Side chains at the interface of a minibinder and a Viral A-type inclusion protein

The starting design was a helical minibinder of 68 residues, modeled against a mostly helical surface of its target, the Viral A-type inclusion protein from Cyclobacteriaceae. All structures and effects on binding were computed, and none was tested by experiment.

Target sequence: MKSLIYTFILSASLILASCGPNLSKQNKELRDQVIAVHDEVMPKMGQLKALEKEAQQKAEELLLQDSTQTEQVQALQGLAVELDQAYEGMFVWMRQYETEDGERTPEEVKVYLEDQMVKVTQVNEQIKGALSKADSLLKNQ

Starting binder sequence: GLIEKIKEYLETRDQSLFRIASLEIHAKYPEFAEMNPELGKAVEALMDAYFDPDKAYDIVSKIYKLLQ

Structure prediction before any mutation:
């Protein structure tokens, strides 16, 4: 008798604790933050492709002018690969990102968005890193 | 779906909805570009104009019409 009442009271307390409106608001804010990380670098997507083509073209020109410039040619070819990988990384992330909560509880949504924040930040940093490397390697022209 | 989000954005100019709709539009860029070159060009333009609210609105309006 006493243990059943205690179990019922504990269950009711857990239900009340899990239904806070603050978590729903926190999830909206976290979702906005995830999207903001994506948004920051979206205007740079065309630049990634343009710099990839420039790096490829400069590598070809160097090879034709002096076939012994293998280190610089390899650096430019590697840069082109990195710029392409950064570009494609954003599309990979966008294809798997879910804009709707679906059947998730508010607690499950928070865990999902925290994971997506890590993922979108990695892509954001990959894009910025590729652009910074391009500035370094292509600026010394 | 995406069409309904786009329509609601065009009616309200809600910036939170813009960000969600834009992400879904960008995610479909490879398919849109293959399906219709004008649609692909519009999505590319949206990437470039992302932080210009008036240009972005006009581009999304064009995307909406091309998806009809």
């Amino acid at each position: 008798m006493k243990s059943l009442i205690y179990t019922f009271i504990l269950s009711a307390s857990l239900i009340l604790a899990s239904c806070g409106p603050n978590l729903s608001k926190q999830n909206k804010e976290l979702r906005d933050q995830v999207i903001a990380v994506h948004d920051e670098v979206m205007p740079k997507m065309g630049q990634l492709k343009a710099l990839e083509k420039e790096a490829q073209q400069k590598a070809e020109e160097l090879l034709l002018q002096d076939s012994t410039q293998t280190e610089q040619v390899q650096a430019l070819q590697g840069l082109a690969v990195e710029l392409d990988q950064a570009y494609e990384g954003m599309f990979v992330w966008m294809r798997q990102y879910e804009t709707e909560d679906g059947e998730r509880t508010p607690e499950e949504v928070k865990v999902y968005l925290e994971d997506q924040m890590v993922k979108v930040t990695q892509v954001n940093e990959q894009i910025k890193g590729a652009l910074s490397k391009a500035d370094s390697l292509l600026k010394n022209q | 779906g995406l069409i309904e989000k786009i329509k609601e954005y065009l009616e309200t100019r809600d910036q939170s909805l813009f960000r969600i709709a834009s992400l879904e539009i960008h995610a479909k860029y490879p398919e849109f570009a293959e399906m219709n070159p004008e649609l692909g060009k519009a999505v590319e333009a949206l990437m470039d104009a992302y932080f210009d609210p008036d240009k972005a609105y006009d581009i999304v309006s064009k995307i909406y019409k091309l998806l009809q």

The binder's second helix supplied most of the interface. Its Leu23 lay against target His38, Trp93 and Tyr97, its His26 against target Met42 and Met94, and its Ala27 against that same Met94. Further along, binder Tyr29 and Pro30 met target Phe91. Salt bridges joined binder Arg19 to target Asp32 and, from the first helix, binder Lys5 to target Glu100, while binder Ile20 and Glu24 touched Thr99 in a target loop. The third helix placed Met47 against target Met42, Met45 and Phe91, and the following loop brought Tyr50 and Phe51 to target Asp39. Each variant was made from the best design so far, called the parent sequence, and compared with it.

The first variant changed arginine 19 to leucine and ranked lower. Arginine had paired with target Asp32 and rested on target Ile35, whereas leucine, which cannot form a salt bridge, lay against target Met42 in a shifted pose. Some new contacts formed, but the binder lost its salt bridge to target Glu100 and its hydrogen bond to target Thr99. The arginine may therefore have helped hold the helix in register.

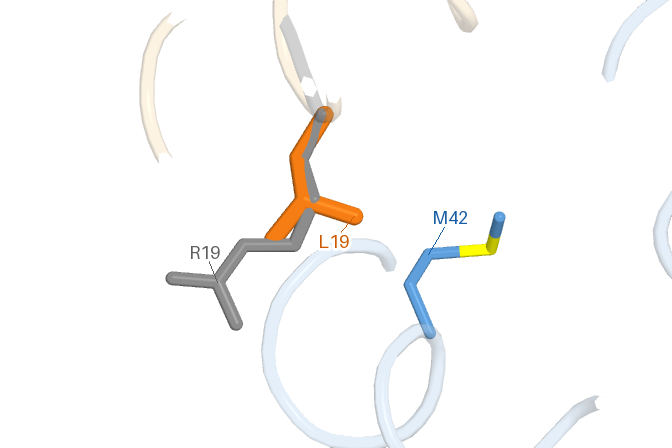
Arginine 19 to leucine is shown with the old binder overlaid on the new pose, the old side chain in gray, the new one in orange and target Met42 in blue. Throughout, dashed lines are the polar contacts of just the one model drawn; the text counts only contacts that most of the models share.

Changing aspartate 48 to tyrosine, in the third helix, gave a poorer predicted binder. Aspartate had only grazed target Pro43, while tyrosine lay on target Gly46 and hydrogen-bonded to its backbone. These added contacts did not explain the decline.

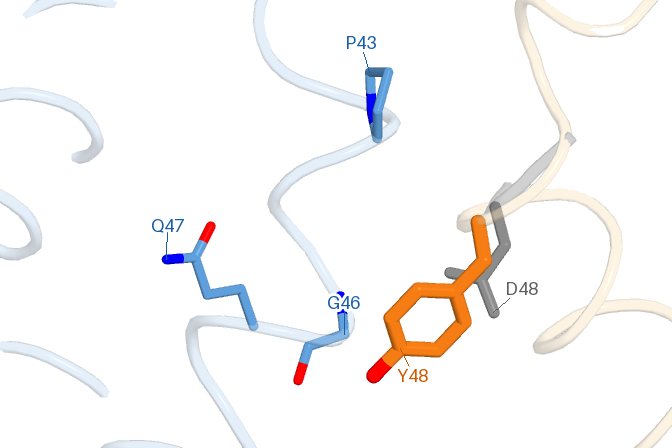
Aspartate 48 to tyrosine is shown beside target Pro43, Gly46 and Gln47.

The next variant combined histidine 26 to aspartate with methionine 47 to tryptophan, and it ranked far higher. Asp26 stayed against target Met42 and Met94 and also reached target His38. Trp47 met the same target residues as the methionine had, Met42, Met45 and Phe91. Binder Leu23 gained target Ile35 and binder Tyr50 gained target Met42, although Tyr50 lost its hydrogen bond to target Asp39 and its neighbor Phe51 came away from the target. The broad indole may have covered the hydrophobic patch better, and a carboxylate may have suited the nearby histidine, but the two effects could not be separated. Both edits entered the parent sequence.

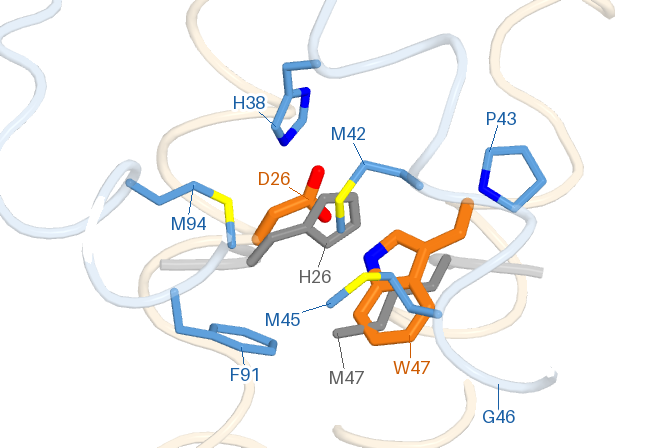
Methionine 47 to tryptophan and histidine 26 to aspartate are shown among target residues including His38, Met42, Met45, Phe91 and Met94.

For isoleucine 20 to glutamine together with aspartate 26 to tyrosine, the predicted effect was strongly negative. Gln20 kept little of the isoleucine's contact with target Thr99. Tyr26 still touched target His38, Met42 and Met94, but binder Leu23 lost target Ile35 and binder Tyr50 lost target Met42, despite new hydrogen bonds elsewhere. Either the bulky ring or the loss of isoleucine packing could have been responsible.

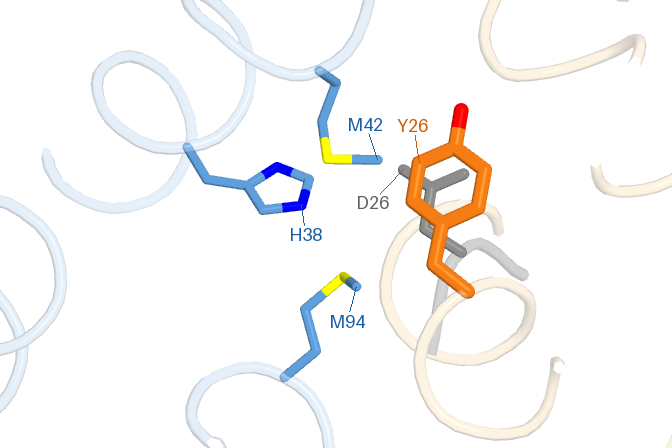
Aspartate 26 to tyrosine is shown with target His38, Met42 and Met94.

Leucine 23 to tyrosine, paired with aspartate 48 to leucine, left the ranking about the same. The binder nevertheless sat differently. Tyr23 lay on target Arg95, away from the leucine's site among target Ile35, His38, Trp93 and Tyr97, and Leu48 met target Asp39 and Met42. A similar rank in another pose said little about whether tyrosine fitted the original site, and the parent sequence was retained.

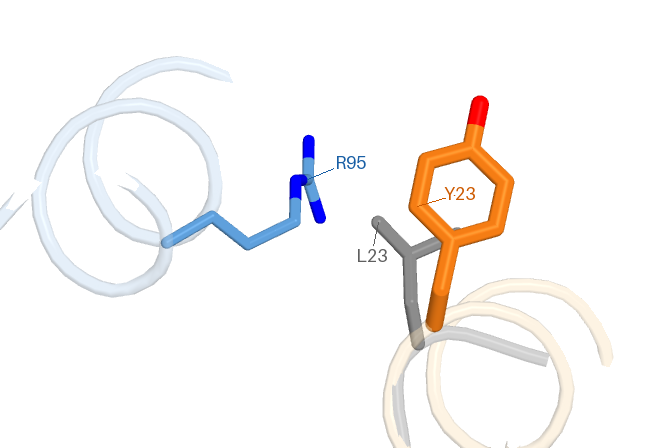
Leucine 23 to tyrosine is shown near target Arg95, with the old binder overlaid on the new pose.

A variant carrying lysine 5 to histidine and leucine 23 to asparagine was expected to reduce affinity greatly. His5 made no lasting contact to replace the salt bridge with target Glu100. Asn23 left the largely aromatic site and hydrogen-bonded to target Arg95 as the binder adopted a different pose. A small polar amide was plausibly a poor substitute for leucine, though the lost charge pair may also have mattered.

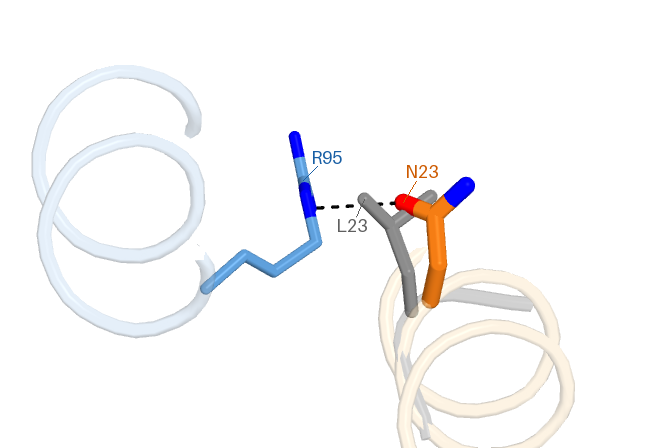
Leucine 23 to asparagine is shown near target Arg95, with the old binder superimposed on the new pose.

The single edit of serine 22 to lysine was expected to enhance affinity. Serine had made no consistent contact from its place in the second helix, but the longer lysine reached target Asp39, lay along it and formed a salt bridge. Binder Asp26 was now also close to that aspartate, so the positive charge may have eased repulsion between the two acids as well. Although binder Tyr50 lost its contact with target Met42, Lys22 was carried forward.

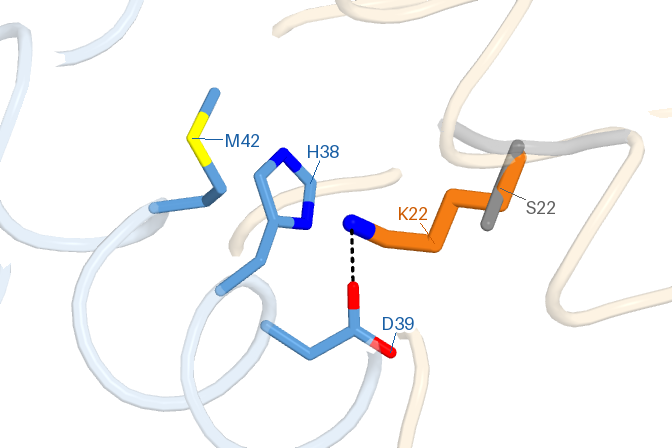
Serine 22 to lysine is shown with target His38, Asp39 and Met42.

Serine 16 to glutamine with proline 30 to serine had an essentially neutral predicted effect. Ser16 had only brushed target Lys28 and Asp32, whereas glutamine rested on that lysine and hydrogen-bonded to its backbone. At the other end of the helix, Ser30 gave up the proline's contact with target Phe91. The gain and loss may have canceled, or both may have been minor. Neither edit was kept.

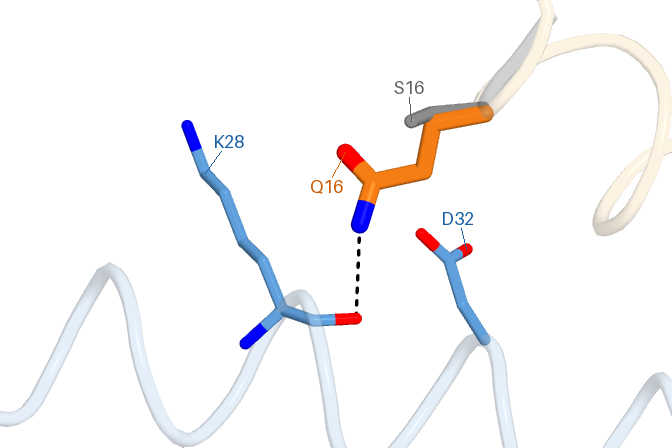
Serine 16 to glutamine is shown beside target Lys28 and Asp32.

Changing proline 30 to leucine and aspartate 48 to glutamine produced a better predicted binder. Leu30 preserved the contact with target Phe91, using a nonpolar residue that generally suits a helix better than proline. Gln48 settled against target Pro43, which aspartate had hardly reached, and hydrogen-bonded to its backbone. An amide can donate such a bond where a charged carboxylate cannot, but the earlier Tyr48 showed that a backbone hydrogen bond from this position was no guarantee of improvement. Both edits joined the parent sequence, with their separate contributions unknown.

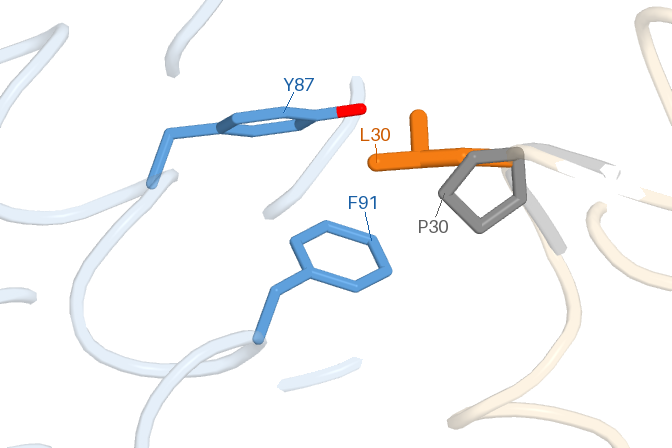
Proline 30 to leucine is shown with target Tyr87 and Phe91.

The variant with tyrosine 29 to arginine and tyrosine 50 to methionine ranked lower. Arg29 only skimmed target Tyr87 and Phe91, and binder Leu30 also lost its hold on that phenylalanine, although binder Trp47 gained one. Met50 extended beyond the tyrosine's partner, target Asp39, to target Met42 and Pro43. One reading was that the wider loop contact could not make up for the lost pairing of aromatic rings at binder position 29.

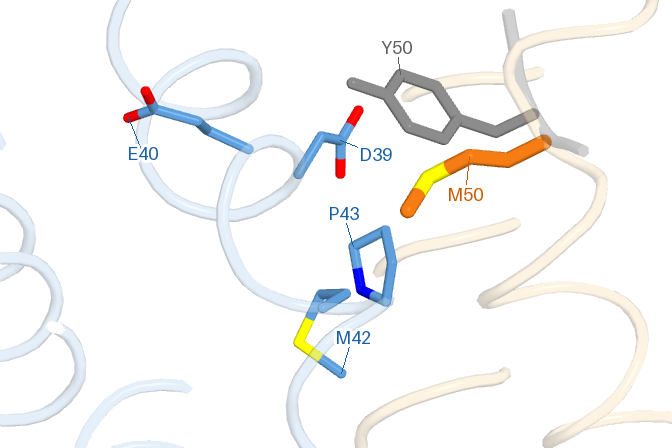
Tyrosine 50 to methionine is shown with target Asp39, Glu40, Met42 and Pro43.

Arginine 19 to glutamate plus aspartate 26 to proline gave a far poorer predicted binder. The charge reversal removed the salt bridge to target Asp32 and put an acid near target Asp39. Pro26 kept target Met42 and Met94 but lost target His38, and proline within a helix also lacks the usual backbone hydrogen bond donor. Repulsion and helix strain were both plausible causes.

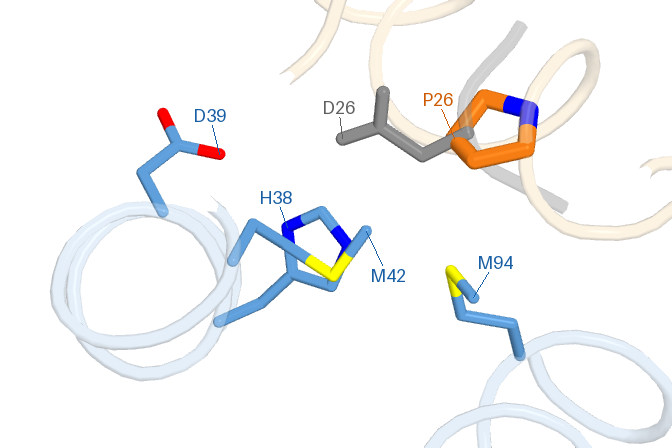
Aspartate 26 to proline is shown with target His38, Asp39, Met42 and Met94.

When aspartate 26 to phenylalanine was combined with tyrosine 50 to asparagine, the variant ranked far lower. Phe26 retained target His38, Met42 and Met94 and removed the like-charge approach to target Asp39. However, Asn50 scarcely reached that aspartate, binder Lys22 no longer lay against it, and binder Leu30 lost target Phe91. Removing an apparent repulsion was not enough, perhaps because the large ring or the shortened loop residue unsettled neighboring contacts.

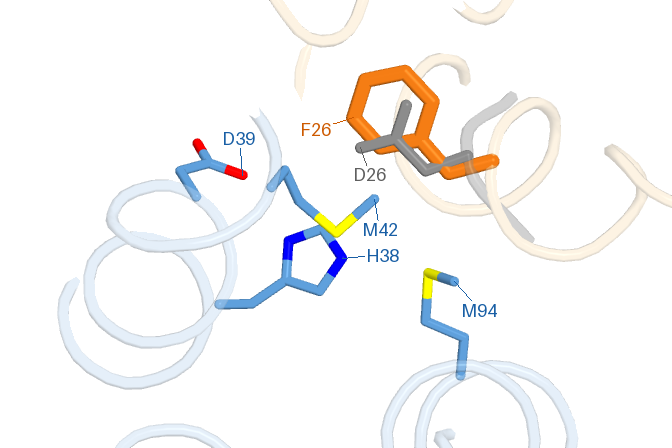
Aspartate 26 to phenylalanine is shown among target His38, Asp39, Met42 and Met94.

The predicted effect of serine 16 to lysine with tyrosine 29 to tryptophan was large and negative. Lys16, like serine, made only glancing contact with target Lys28. Trp29 kept target Phe91 and added target Tyr87, while binder Asp26 lost target Met94. These modest changes did not account for so large a drop.

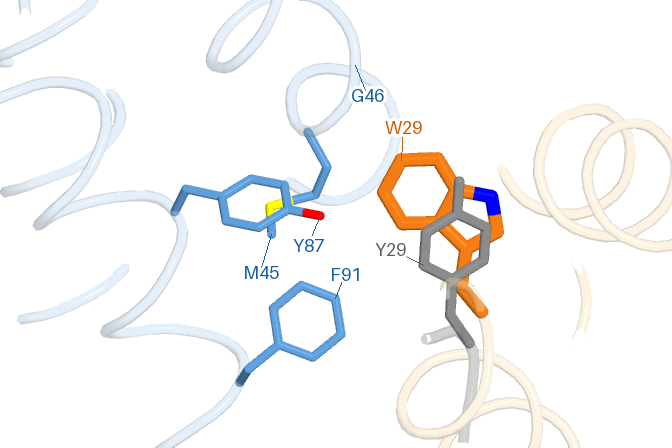
Tyrosine 29 to tryptophan is shown with target Met45, Gly46, Tyr87 and Phe91.

Shortening isoleucine 20 to valine made no appreciable difference to the ranking. In the parent sequence, isoleucine touched target Arg31 and Thr99, and valine kept only the threonine. The contact with the arginine therefore seemed dispensable, but the edit offered no gain and Ile20 stayed.

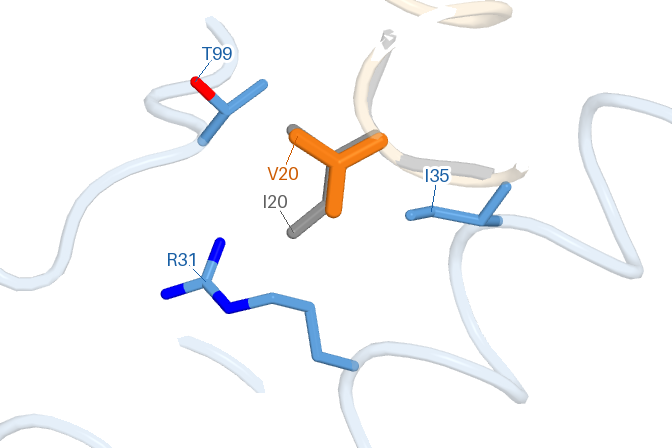
Isoleucine 20 to valine is shown with target Arg31, Ile35 and Thr99.

Lysine 22 to aspartate, made alongside aspartate 26 to threonine, was expected to reduce affinity sharply. Asp22 faced target Asp39 with a like charge where there had been a salt bridge. Thr26 remained on target Met42 and Met94 but lost target His38. The result agreed with the earlier benefit of Lys22, although the threonine could have shared in the cost.

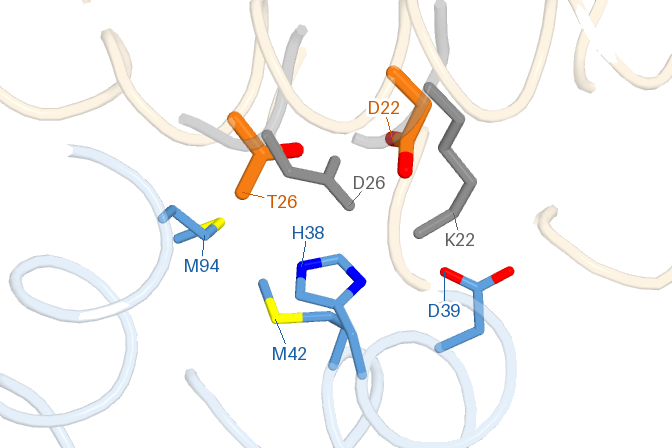
Aspartate 26 to threonine and lysine 22 to aspartate are shown with target His38, Asp39, Met42 and Met94.

Alanine 27 to phenylalanine, on its own, ranked far lower. The ring kept the alanine's contact with target Met94 and added target Thr99. Back along the helix, however, packing was lost between binder Arg19 and target Ile35, binder Ile20 and target Thr99, and binder Lys22 and target Asp39. This suggested that the large side chain acted as a wedge where a methyl group had let the helix sit close.

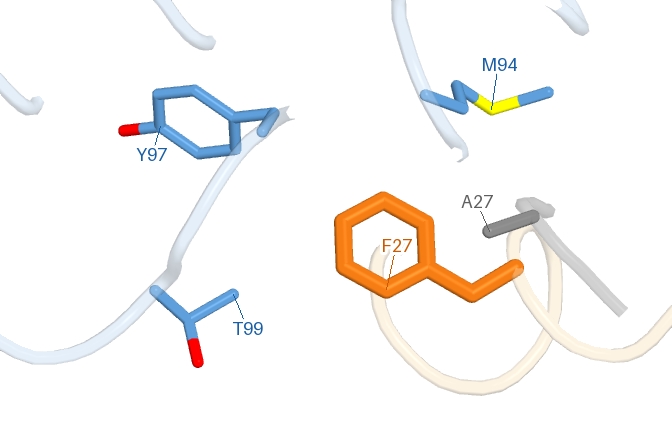
Alanine 27 to phenylalanine is shown with target Met94, Tyr97 and Thr99.

Made as a single edit, leucine 23 to tyrosine yielded a much poorer predicted binder. This time tyrosine stayed among target His38, Trp93 and Tyr97, losing target Ile35 but reaching target Thr99 and Met94, with a hydrogen bond to the methionine's backbone. Its neighbors fared less well: binder Arg19 came off target Ile35, and target Thr99 lost both the packing of binder Ile20 and the hydrogen bond from binder Glu24. Tyrosine was probably too large for the site, which would also fit its departure in the earlier paired variant.

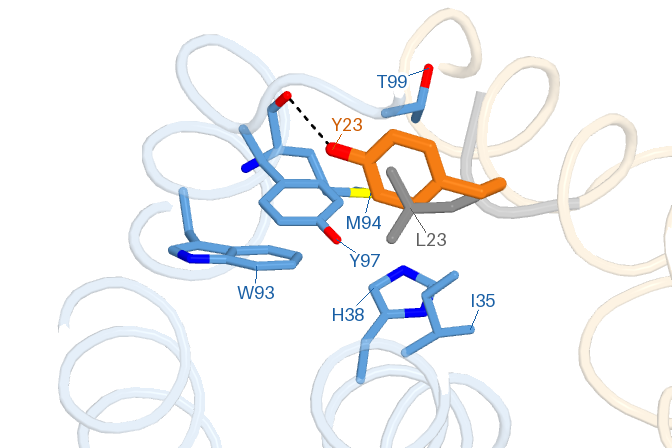
Leucine 23 to tyrosine is shown among target Ile35, His38, Trp93, Met94, Tyr97 and Thr99.

The best design overall carried serine 22 to lysine, histidine 26 to aspartate, proline 30 to leucine, methionine 47 to tryptophan and aspartate 48 to glutamine. It ranked far higher than the starting design, and its interface was predicted with confidence.

Final binder sequence: GLIEKIKEYLETRDQSLFRIAKLEIDAKYLEFAEMNPELGKAVEALWQAYFDPDKAYDIVSKIYKLLQ

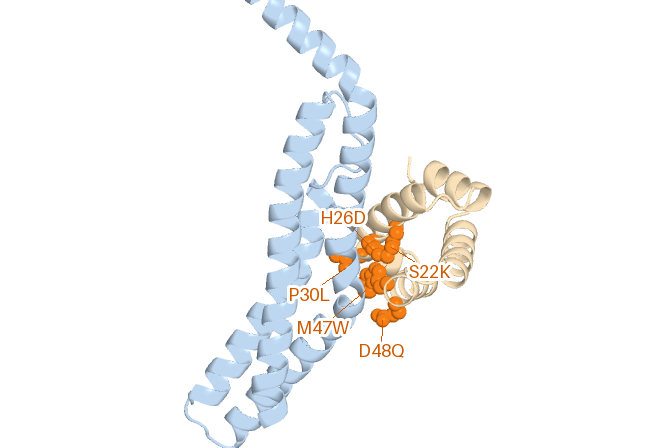
The whole final complex is shown with the target in pale blue, the binder in pale orange and the side chains that differ from the start as orange spheres.

The predictions favored a binder whose second helix fitted closely against the target's aromatic and methionine side chains. That meant leucine at binder position 23 against target Ile35, His38, Trp93 and Tyr97, a small alanine at 27 against target Met94, and tyrosine at 29 with leucine at 30 on target Phe91. Aspartate at 26, beside target His38, was favored jointly with tryptophan at 47, on target Met42 and Met45. Every variant that replaced that aspartate ranked far lower, though each carried another edit. Glutamine at 48, bonded to the backbone of target Pro43, was supported only in combination with binder Leu30.

Around this center, the predictions favored positive side chains facing the target's acids: binder Arg19 for target Asp32, binder Lys22 for target Asp39 and, less certainly, binder Lys5 for target Glu100. They argued against aromatic bulk at binder positions 23 and 27 in this pose and, on the evidence of paired edits, against acids at 19 or 22, asparagine at 23, and tyrosine, phenylalanine, proline or threonine at 26. Larger side chains often gained contacts in variants that ranked lower, so a new contact had to be weighed against what it disturbed elsewhere along the interface.